User: The target is the exodeoxyribonuclease 7 small subunit from Acidaminococcaceae.

Target sequence: MKNIKFEEALALLEENVKKLESGTLPLEESLDVFKEGVELSKVCFTKLNSVKQEVQKIVPQNDGEFVLTSFGVED

Starting antibody Fv, numbered sequentially along each chain: VH: EVQLQQSGPVLVKPGASVKISCKASGYDITILWLHWVRQSNGKSLEWIGRIFPGDGDTSYKHNFKDKASLTVDKSSSTAYMELHSLTSEDSAVYYCARGSLYYWGQGTTLTVSS VL: QAVVTQESALTTSPGETVTLTCRSSTGAITDKQFVNWVQEKPDHLFTGLIAGTTIRFPGVPARFSGSLIGDKAALTITGAQTEDEAIYFCALDYGRTFVFGGGTKLTVL

Here is the predicted structure of the unmutated complex.
């Protein structure tokens, strides 16, 4: 499924985090920024999983588990 | 590539309503706020409002609250802005833009003429 | 209520560094405020350059940078190119709404 590019998602997520960390937004606006941030986090996570799967294809199986553990992407 | 494709130009009489569409392709429309902005007299930009297509949540600038109604059809990946009780002062080019105003539609020219 | 003020026009030359500014009537623009920069090219071609005052969107040339200078937000083009001739809008992001400046027409001769 096509979605926005990782770099766009990351730029928008960085902006949303910056807004939340500022402490300047009222609660309602903070929740609006947060819910978009949740969606952006999902996009970033999906893209990182894709890269993890491509690395698994390249690395031989007998040491692939170590490589996955060393990356620490999610688990 | 991500695109926001807007409906074509519209010519209407004062008092009419119009519905402008913004079709998203290349991304899941439900993940980002979609903003509506108009440009009057070839220079001035005004933010009208925004919608979060994932849940239909809307926000409007106070002076557009009774002028504009934002909706979305998730199944067609299309957002809509309906403009009510049009006057010649509503003549402008209307844009949709996603996220933090990163990608913009091509604009829809609205002419309200007596 | 805020009025956002930009230079109405600036002229530069290819290779020069030019800085566009964005000022708020409500006070200094600090790291607690957020500014977007948007480029309008001919035939109503709009694209976003900067969000969150300093965050450059992907695909935007590295010669564009956003910053705070004194009490204003700034868009700096380091080594302007002829294709940078455009109108540049800043917008203050007040959470649920954007307030746009009047735009700066940049001419590159």
């Amino acid at each position: 499924m096509k979605n926005i590019k990782f770099e766009e998602a990351l730029a928008l997520l960085e902006e949303n985090v910056k807004k939340l960390e500022s402490g300047t937004l009222p609660l309602e606006e903070s929740l609006d920024v947060f819910k978009e941030g949740v969606e952006l986090s999902k996009v970033c996570f999906t893209k990182l999983n894709s890269v993890k799967q491509e690395v698994q294809k390249i690395v031989p199986q007998n040491d692939g588990e170590f490589v996955l553990t060393s990356f620490g992407v999610e688990d | 590539e991500v695109q926001l494709q807007q409906s074509g130009p519209v010519l209407v009489k004062p008092g009419a309503s119009v519905k402008i569409s913004c079709k998203a392709s290349g991304y899941d429309i439900t993940i980002l706020w979609l903003h509506w902005v108009r440009q009057s007299n070839g220079k001035s930009l005004e933010w009208i409002g925004r919608i979060f297509p994932g849940d239909g949540d809307t926000s409007y600038k106070h002076n557009f609250k009774d002028k504009a109604s934002l909706t979305v059809d998730k199944s067609s990946s299309t957002a809509y802005m309906e403009l009510h009780s049009l006057t010649s002062e509503d003549s402008a080019v209307y844009y949709c833009a996603r996220g933090s105003l990163y990608y913009w539609g091509q604009g829809t020219t609205l002419t309200v003429s007596s | 209520q805020a009025v956002v003020t930009q230079e109405s026009a600036l002229t530069t030359s290819p290779g020069e560094t030019v800085t566009l500014t964005c000022r708020s009537s409500t006070g200094a623009i600090t790291d607690k405020q957020f500014v977007n920069w948007v480029q309008e090219k001919p035939d109503h071609l709009f694209t976003g350059l900067i969000a969150g005052t300093t965050i450059r969107f992907p695909g935007v040339p590295a010669r564009f940078s956003g910053s705070l200078i004194g009490d204003k937000a700034a868009l700096t083009i380091t080594g302007a190119q002829t294709e940078d001739e455009a109108i540049y809008f800043c917008a203050l992001d007040y959470g649920r709404t954007f307030v746009f400046g009047g735009g700066t027409k940049l001419t590159v001769l």

Every structure and outcome here is a computed prediction, and none rests on a measurement.

What does VH I31L, in CDR-H1, do in the first round?

Model: It is predicted to bind far worse. VH Ile31 lies against target Ile4 and Glu39, but with leucine the model cannot place the antibody reliably. The two residues are equally large and hydrophobic, so shape may matter: isoleucine branches closer to the backbone. The starting design remains the template.

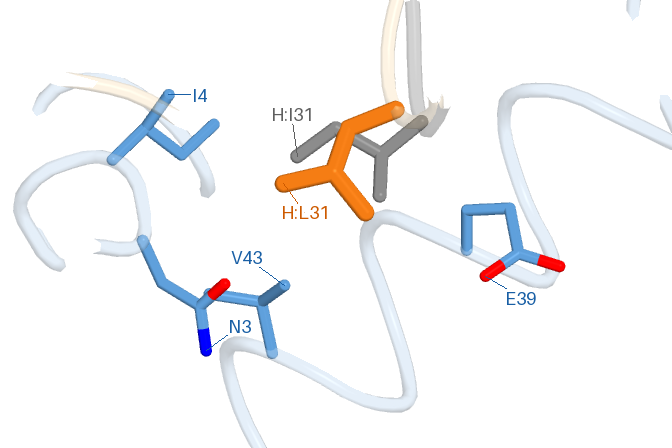
VH I31L is shown with target Asn3, Ile4, Glu39 and Val43, the old side chain in gray, the new in orange and the target's residues in blue. In every panel, a dashed line is a polar contact in that particular model; the text follows the consensus of the predictions, so the two can differ.

User: What about VH D57S, in CDR-H2?

Model: This substitution is predicted to boost binding. VH Asp57 forms a salt bridge with target Lys35, but also sits near the negatively charged target Asp32. Serine hydrogen-bonds to Lys35 without that repulsion, which plausibly explains the gain. Elsewhere, VL Arg96 trades its contacts with target Glu29 and Asp32 for ones with Glu15 and Asn16. D57S enters the template.

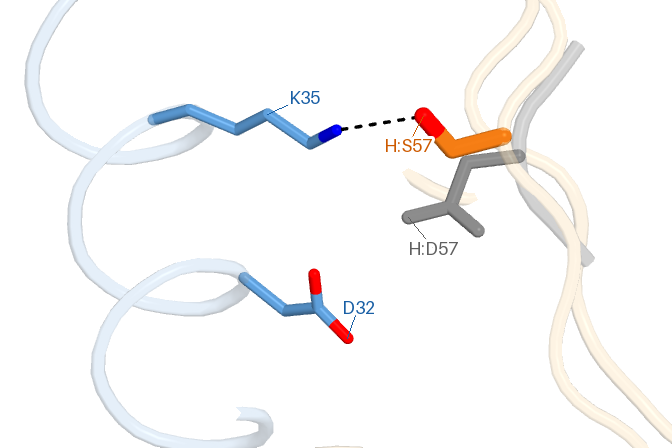
VH D57S is shown beside target Asp32 and Lys35.

User: How does VL K32R, in CDR-L1, fare?

Model: Predicted binding is essentially unchanged. VL Lys32 rests against target Thr24 and hydrogen-bonds to it through its own backbone. Arginine, also long and positive, keeps the packing but loses the bond, apparently at little cost. The template keeps lysine.

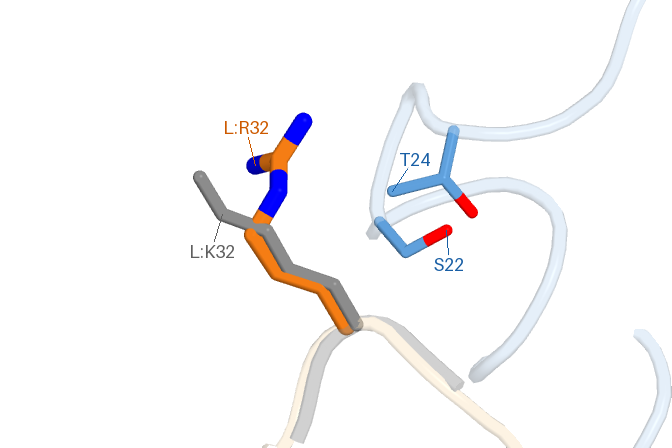
VL K32R is drawn with target Ser22 and Thr24.

User: And VL D93E, in CDR-L3?

Model: The variant is predicted to bind better. VL Asp93 pairs with target Lys19 while lying close to the like charge of target Glu15. Glutamate, one carbon longer, keeps the salt bridge and escapes that close approach, the likely source of the benefit.

Other contacts shift too. The VL Gly52 backbone gains a hydrogen bond to target Glu15, and VL Arg96 leaves Glu15 and packs against target Glu28 and Glu29. VH Tyr103 and VL Phe34 lose touch with target Glu8 and Ser22, respectively. The template now carries VH D57S and VL D93E.

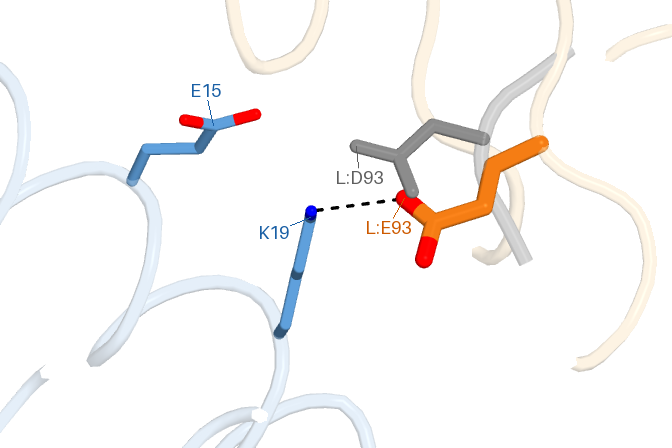
VL D93E appears with target Glu15 and Lys19.

User: What happens with VL D31E, in CDR-L1?

Model: By the model, it is about as likely to bind as the template. VL Asp31 has no lasting contact with the target, whereas glutamate reaches target Lys18 and forms a salt bridge. However, VL Phe34 stops packing against that lysine, so gain and loss may cancel. The substitution is not kept.

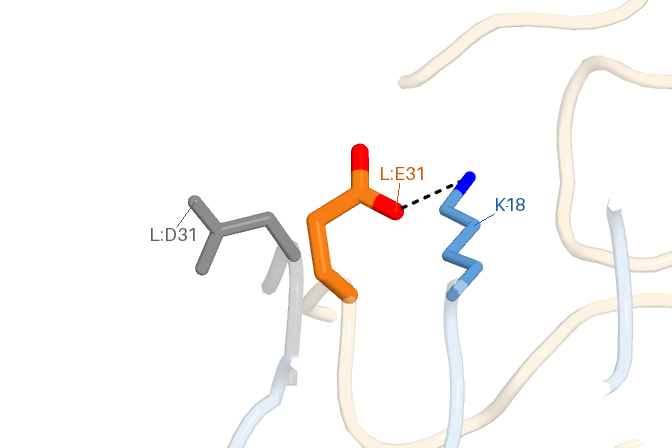
VL D31E is shown near target Lys18.

User: What does VL K32R do on the current template?

Model: Again it makes no real difference to predicted binding. Here lysine and arginine both simply lean on target Thr24, which either long side chain seems able to do. VL Lys32 stays.

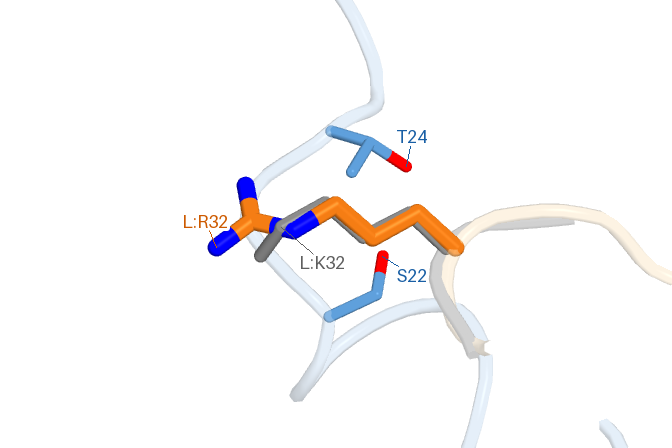
VL K32R is shown on this template with target Ser22 and Thr24.

User: What is the effect of VH I31P?

Model: It is predicted to diminish binding. Proline keeps isoleucine's contact with target Glu39 but loses the one with target Ile4. The loop also shifts its hold: VH Tyr27 and Asp28 let go of target Asn3, and the Asp28 backbone bonds to target Lys2 instead. Together with the leucine result, this suggests that isoleucine's particular shape suits the site, and the template retains it.

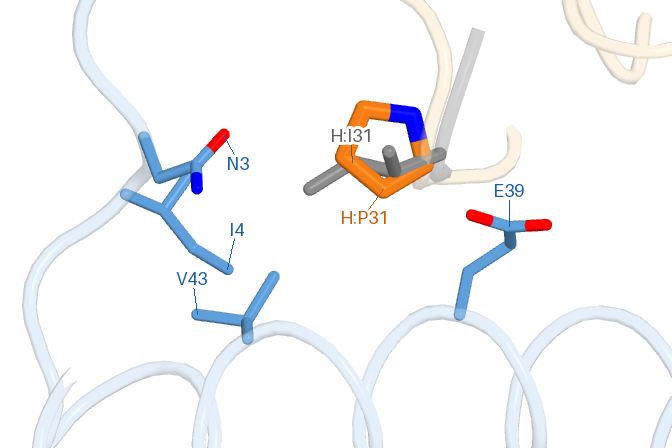
VH I31P is drawn with target Asn3, Ile4, Glu39 and Val43.

User: And the neighboring substitution, VH L32R?

Model: This design is far less likely to bind, by the model. VH Leu32 nestles among target Ile4, Leu12, Leu40 and Glu36, a mostly hydrophobic patch. With arginine, no dependable arrangement of the complex emerges. Burying a long, charged side chain there is probably too costly, even with a glutamate nearby. Leucine stays.

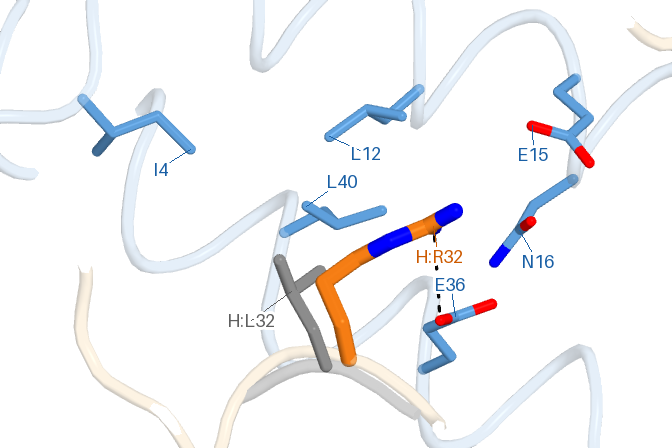
VH L32R is shown among target Ile4, Leu12, Glu15, Asn16, Glu36 and Leu40.

User: What comes of VL N36D, in CDR-L1?

Model: Predicted binding stays about level. VL Asn36 only grazes target Glu15, and aspartate puts a negative charge near that glutamate. Repulsion might be expected, and the contacts do not explain why no penalty appears. The template is unchanged.

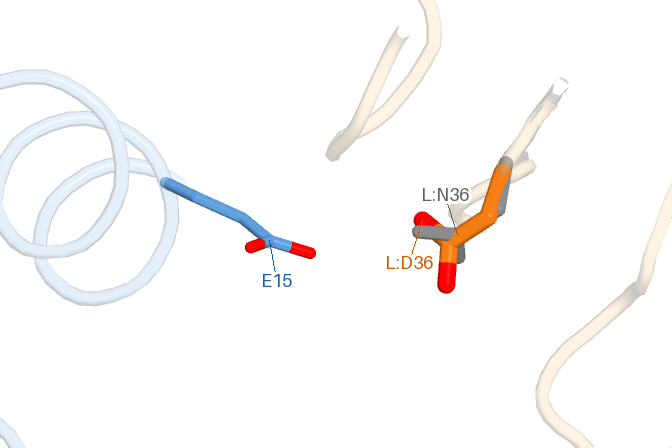
VL N36D appears beside target Glu15.

User: How about VH G26L, in CDR-H1?

Model: The model predicts much the same binding. Glycine and leucine alike only brush target Lys2, Asn3 and Ile4. At this edge of the interface, the added hydrophobic side chain seems to find nothing to settle against, and it is not carried forward.

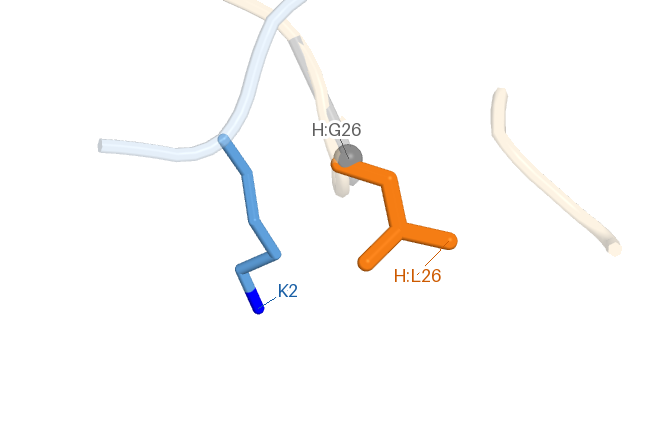
VH G26L is shown near target Lys2.

User: What does VL I55H, in CDR-L2, do?

Model: It is predicted to bind worse. VL Ile55 lies along a target helix, touching Ala11, Glu14 and Glu15, while histidine touches only Glu14. VL Ala51 also loses target Glu15, and VH Leu32 loses target Ile4. A flat, polar ring probably fits this surface less well than a branched aliphatic group, so the template keeps isoleucine.

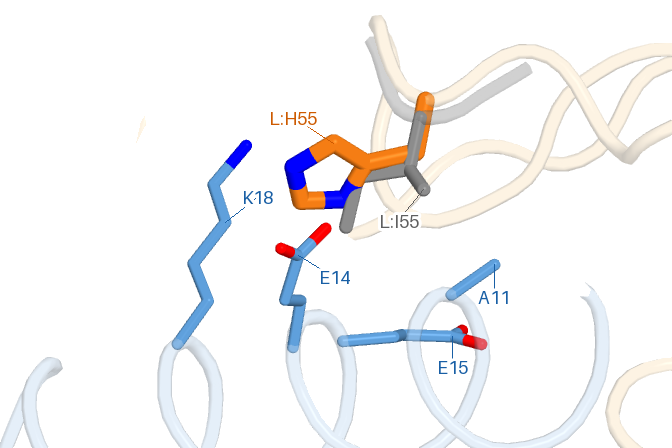
VL I55H is drawn with target Ala11, Glu14, Glu15 and Lys18.

User: And VL G52E, in the same loop?

Model: This one is predicted to diminish binding sharply. The VL Gly52 backbone hydrogen-bonds to target Glu15 and Lys18. Glutamate presses against both and against target Lys19, with which it forms a salt bridge, but the backbone bond to Glu15 disappears. VL Phe34 also loses target Lys18, and VH Leu32 loses target Ile4. The side chain likely obstructs a close approach, outweighing the new charge pair. Glycine remains.

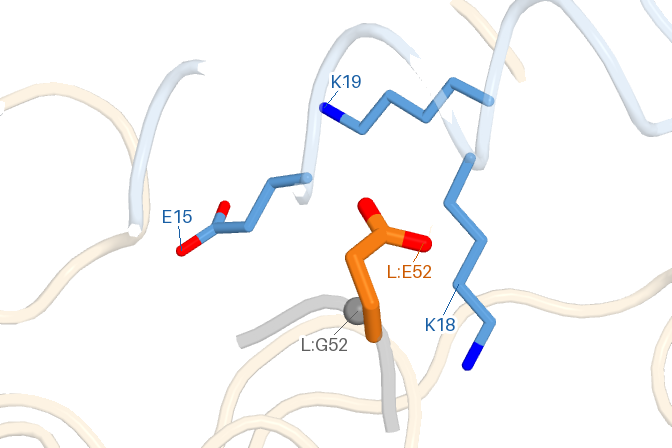
VL G52E is shown with target Glu15, Lys18 and Lys19.

User: What about VL I55Y?

Model: The model makes it much less likely to bind. Of isoleucine's partners, tyrosine keeps only target Ala11, giving up Glu14 and Glu15. Distant contacts go too: those of VH Tyr27 and Asp28 with target Asn3, and of VL Lys32 with target Thr24. As with histidine, a ring seems to fit poorly, and this larger one may displace the target. VL Ile55 stays.

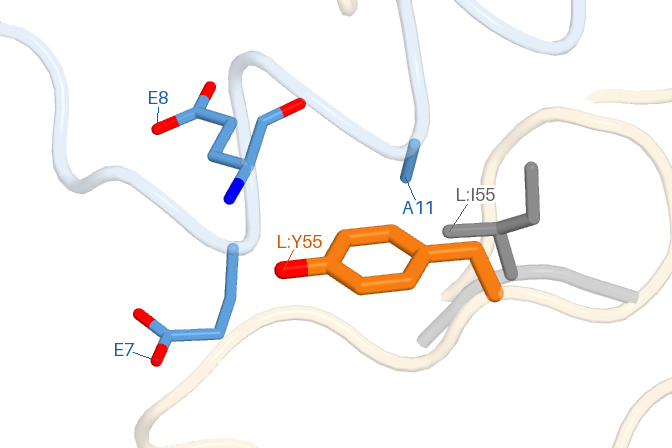
VL I55Y is shown with target Glu7, Glu8 and Ala11, with the old binder laid onto the new pose.

User: How does VL G95E, in CDR-L3, turn out?

Model: It leaves predicted binding about where it is. Like the glycine, glutamate scarcely meets target Glu29, although the neighboring VL Arg96 gains a backbone hydrogen bond to that residue. The position appears peripheral enough to tolerate a negative charge. The template does not change.

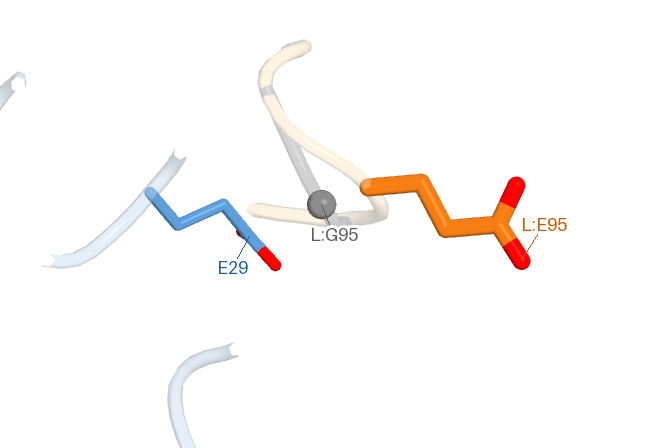
VL G95E appears near target Glu29.

User: And VL G95S at the same position?

Model: Serine is neither more nor less likely to bind, by the model. Its hydroxyl makes a hydrogen bond to target Glu29 that glycine cannot. Such a bond at the rim probably just replaces one with water, and the substitution is not adopted.

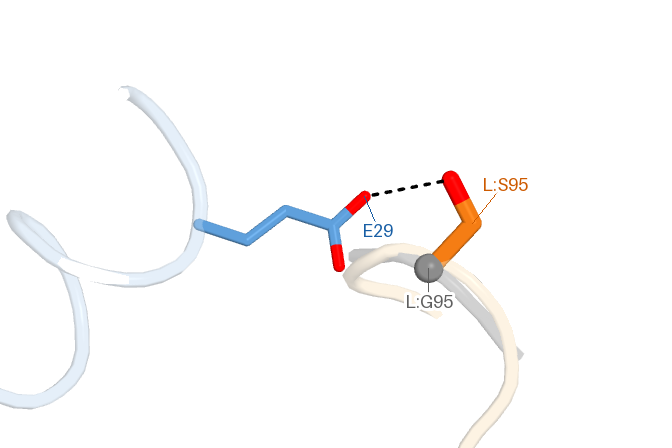
VL G95S is drawn beside target Glu29.

User: What is predicted for VH W33K, in CDR-H1?

Model: It is predicted to bind much worse. VH Trp33 spreads across target Asp32, Lys35 and Glu36 and hydrogen-bonds to the Asp32 backbone. Lysine keeps the tryptophan's backbone bond to Glu36 and adds a salt bridge there, but loses Asp32 and Lys35. Nearby, VH Ile31 comes away from target Ile4 and Glu39. A charge pair seems a poor replacement for the broad indole ring, so tryptophan is retained.

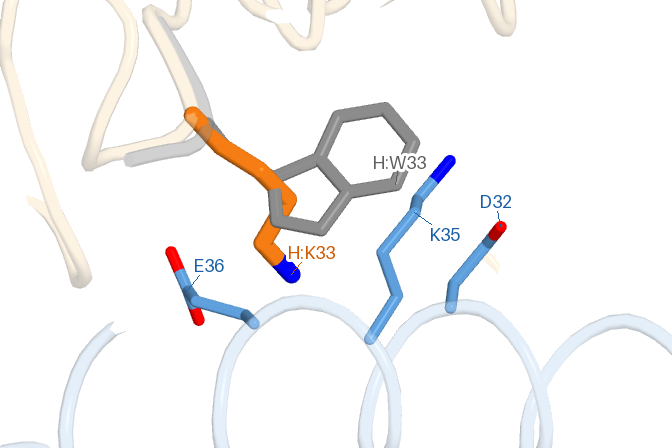
VH W33K is shown with target Asp32, Lys35 and Glu36.

User: What does VL G52Q do?

Model: Glutamine is predicted to diminish binding. It packs against target Glu15 and Lys18, but glycine's backbone bonds to them are lost. VL Phe34 shifts from target Lys18 to Leu25, and VL Ile55 loses target Ala11. Since a neutral side chain also hurts, crowding is the likely shared problem, and glutamate's charge near Glu15 may account for its larger penalty. The template keeps glycine.

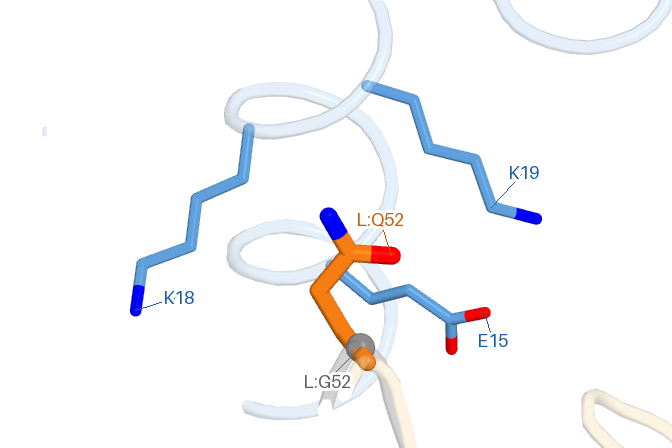
VL G52Q appears with target Glu15, Lys18 and Lys19.

User: Which design comes out best overall?

Model: The template carrying VH D57S and VL D93E. It is predicted to bind far better than the starting design, and the model is confident in its interface.

Its sequence is: VH: EVQLQQSGPVLVKPGASVKISCKASGYDITILWLHWVRQSNGKSLEWIGRIFPGDGSTSYKHNFKDKASLTVDKSSSTAYMELHSLTSEDSAVYYCARGSLYYWGQGTTLTVSS VL: QAVVTQESALTTSPGETVTLTCRSSTGAITDKQFVNWVQEKPDHLFTGLIAGTTIRFPGVPARFSGSLIGDKAALTITGAQTEDEAIYFCALEYGRTFVFGGGTKLTVL

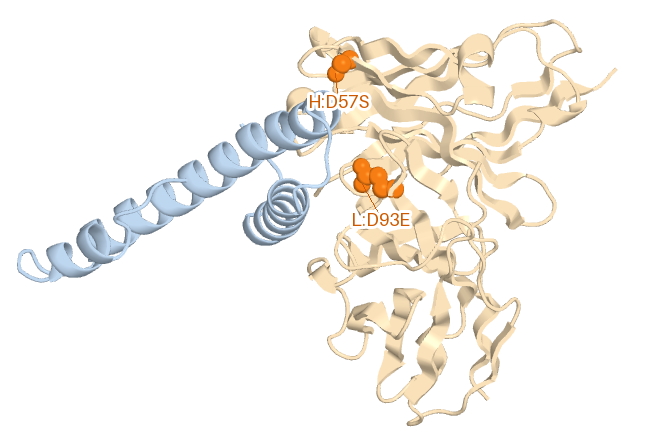
The whole final complex is shown with the target in pale blue, the binder in pale orange and the side chains that differ from the start as orange spheres.

User: What does this target want from a binder?

Model: The predictions favor closely fitted hydrophobic side chains in CDR-H1: VH Ile31 against target Ile4 and Glu39, VH Leu32 in the patch formed by target Ile4, Leu12 and Leu40, and VH Trp33 across target Asp32, Lys35 and Glu36. In CDR-L2, they favor a branched aliphatic VL Ile55 and no side chain at VL Gly52, whose backbone bonds to target Glu15 and Lys18.

Around this core, they favor polar groups that reach the target's lysines without bringing negative charge close to its acidic residues: neutral VH Ser57 for Lys35, and the longer VL Glu93 for Lys19. The modelled interface also pairs VH Arg50, Asp55 and Arg98 with target Asp32, Lys35 and Glu8, respectively, and VL Arg96 with target Glu28 and Asp32, though none of these is varied.

The substitutions tried at VH 26 and VL 31, 32, 36 and 95 make little predicted difference, even when they add a bond. The predictions argue against reshaping VH 31, placing a positive charge at VH 32 or 33, adding bulk at VL 52 or putting a ring at VL 55, and against any new salt bridge that costs the close fit.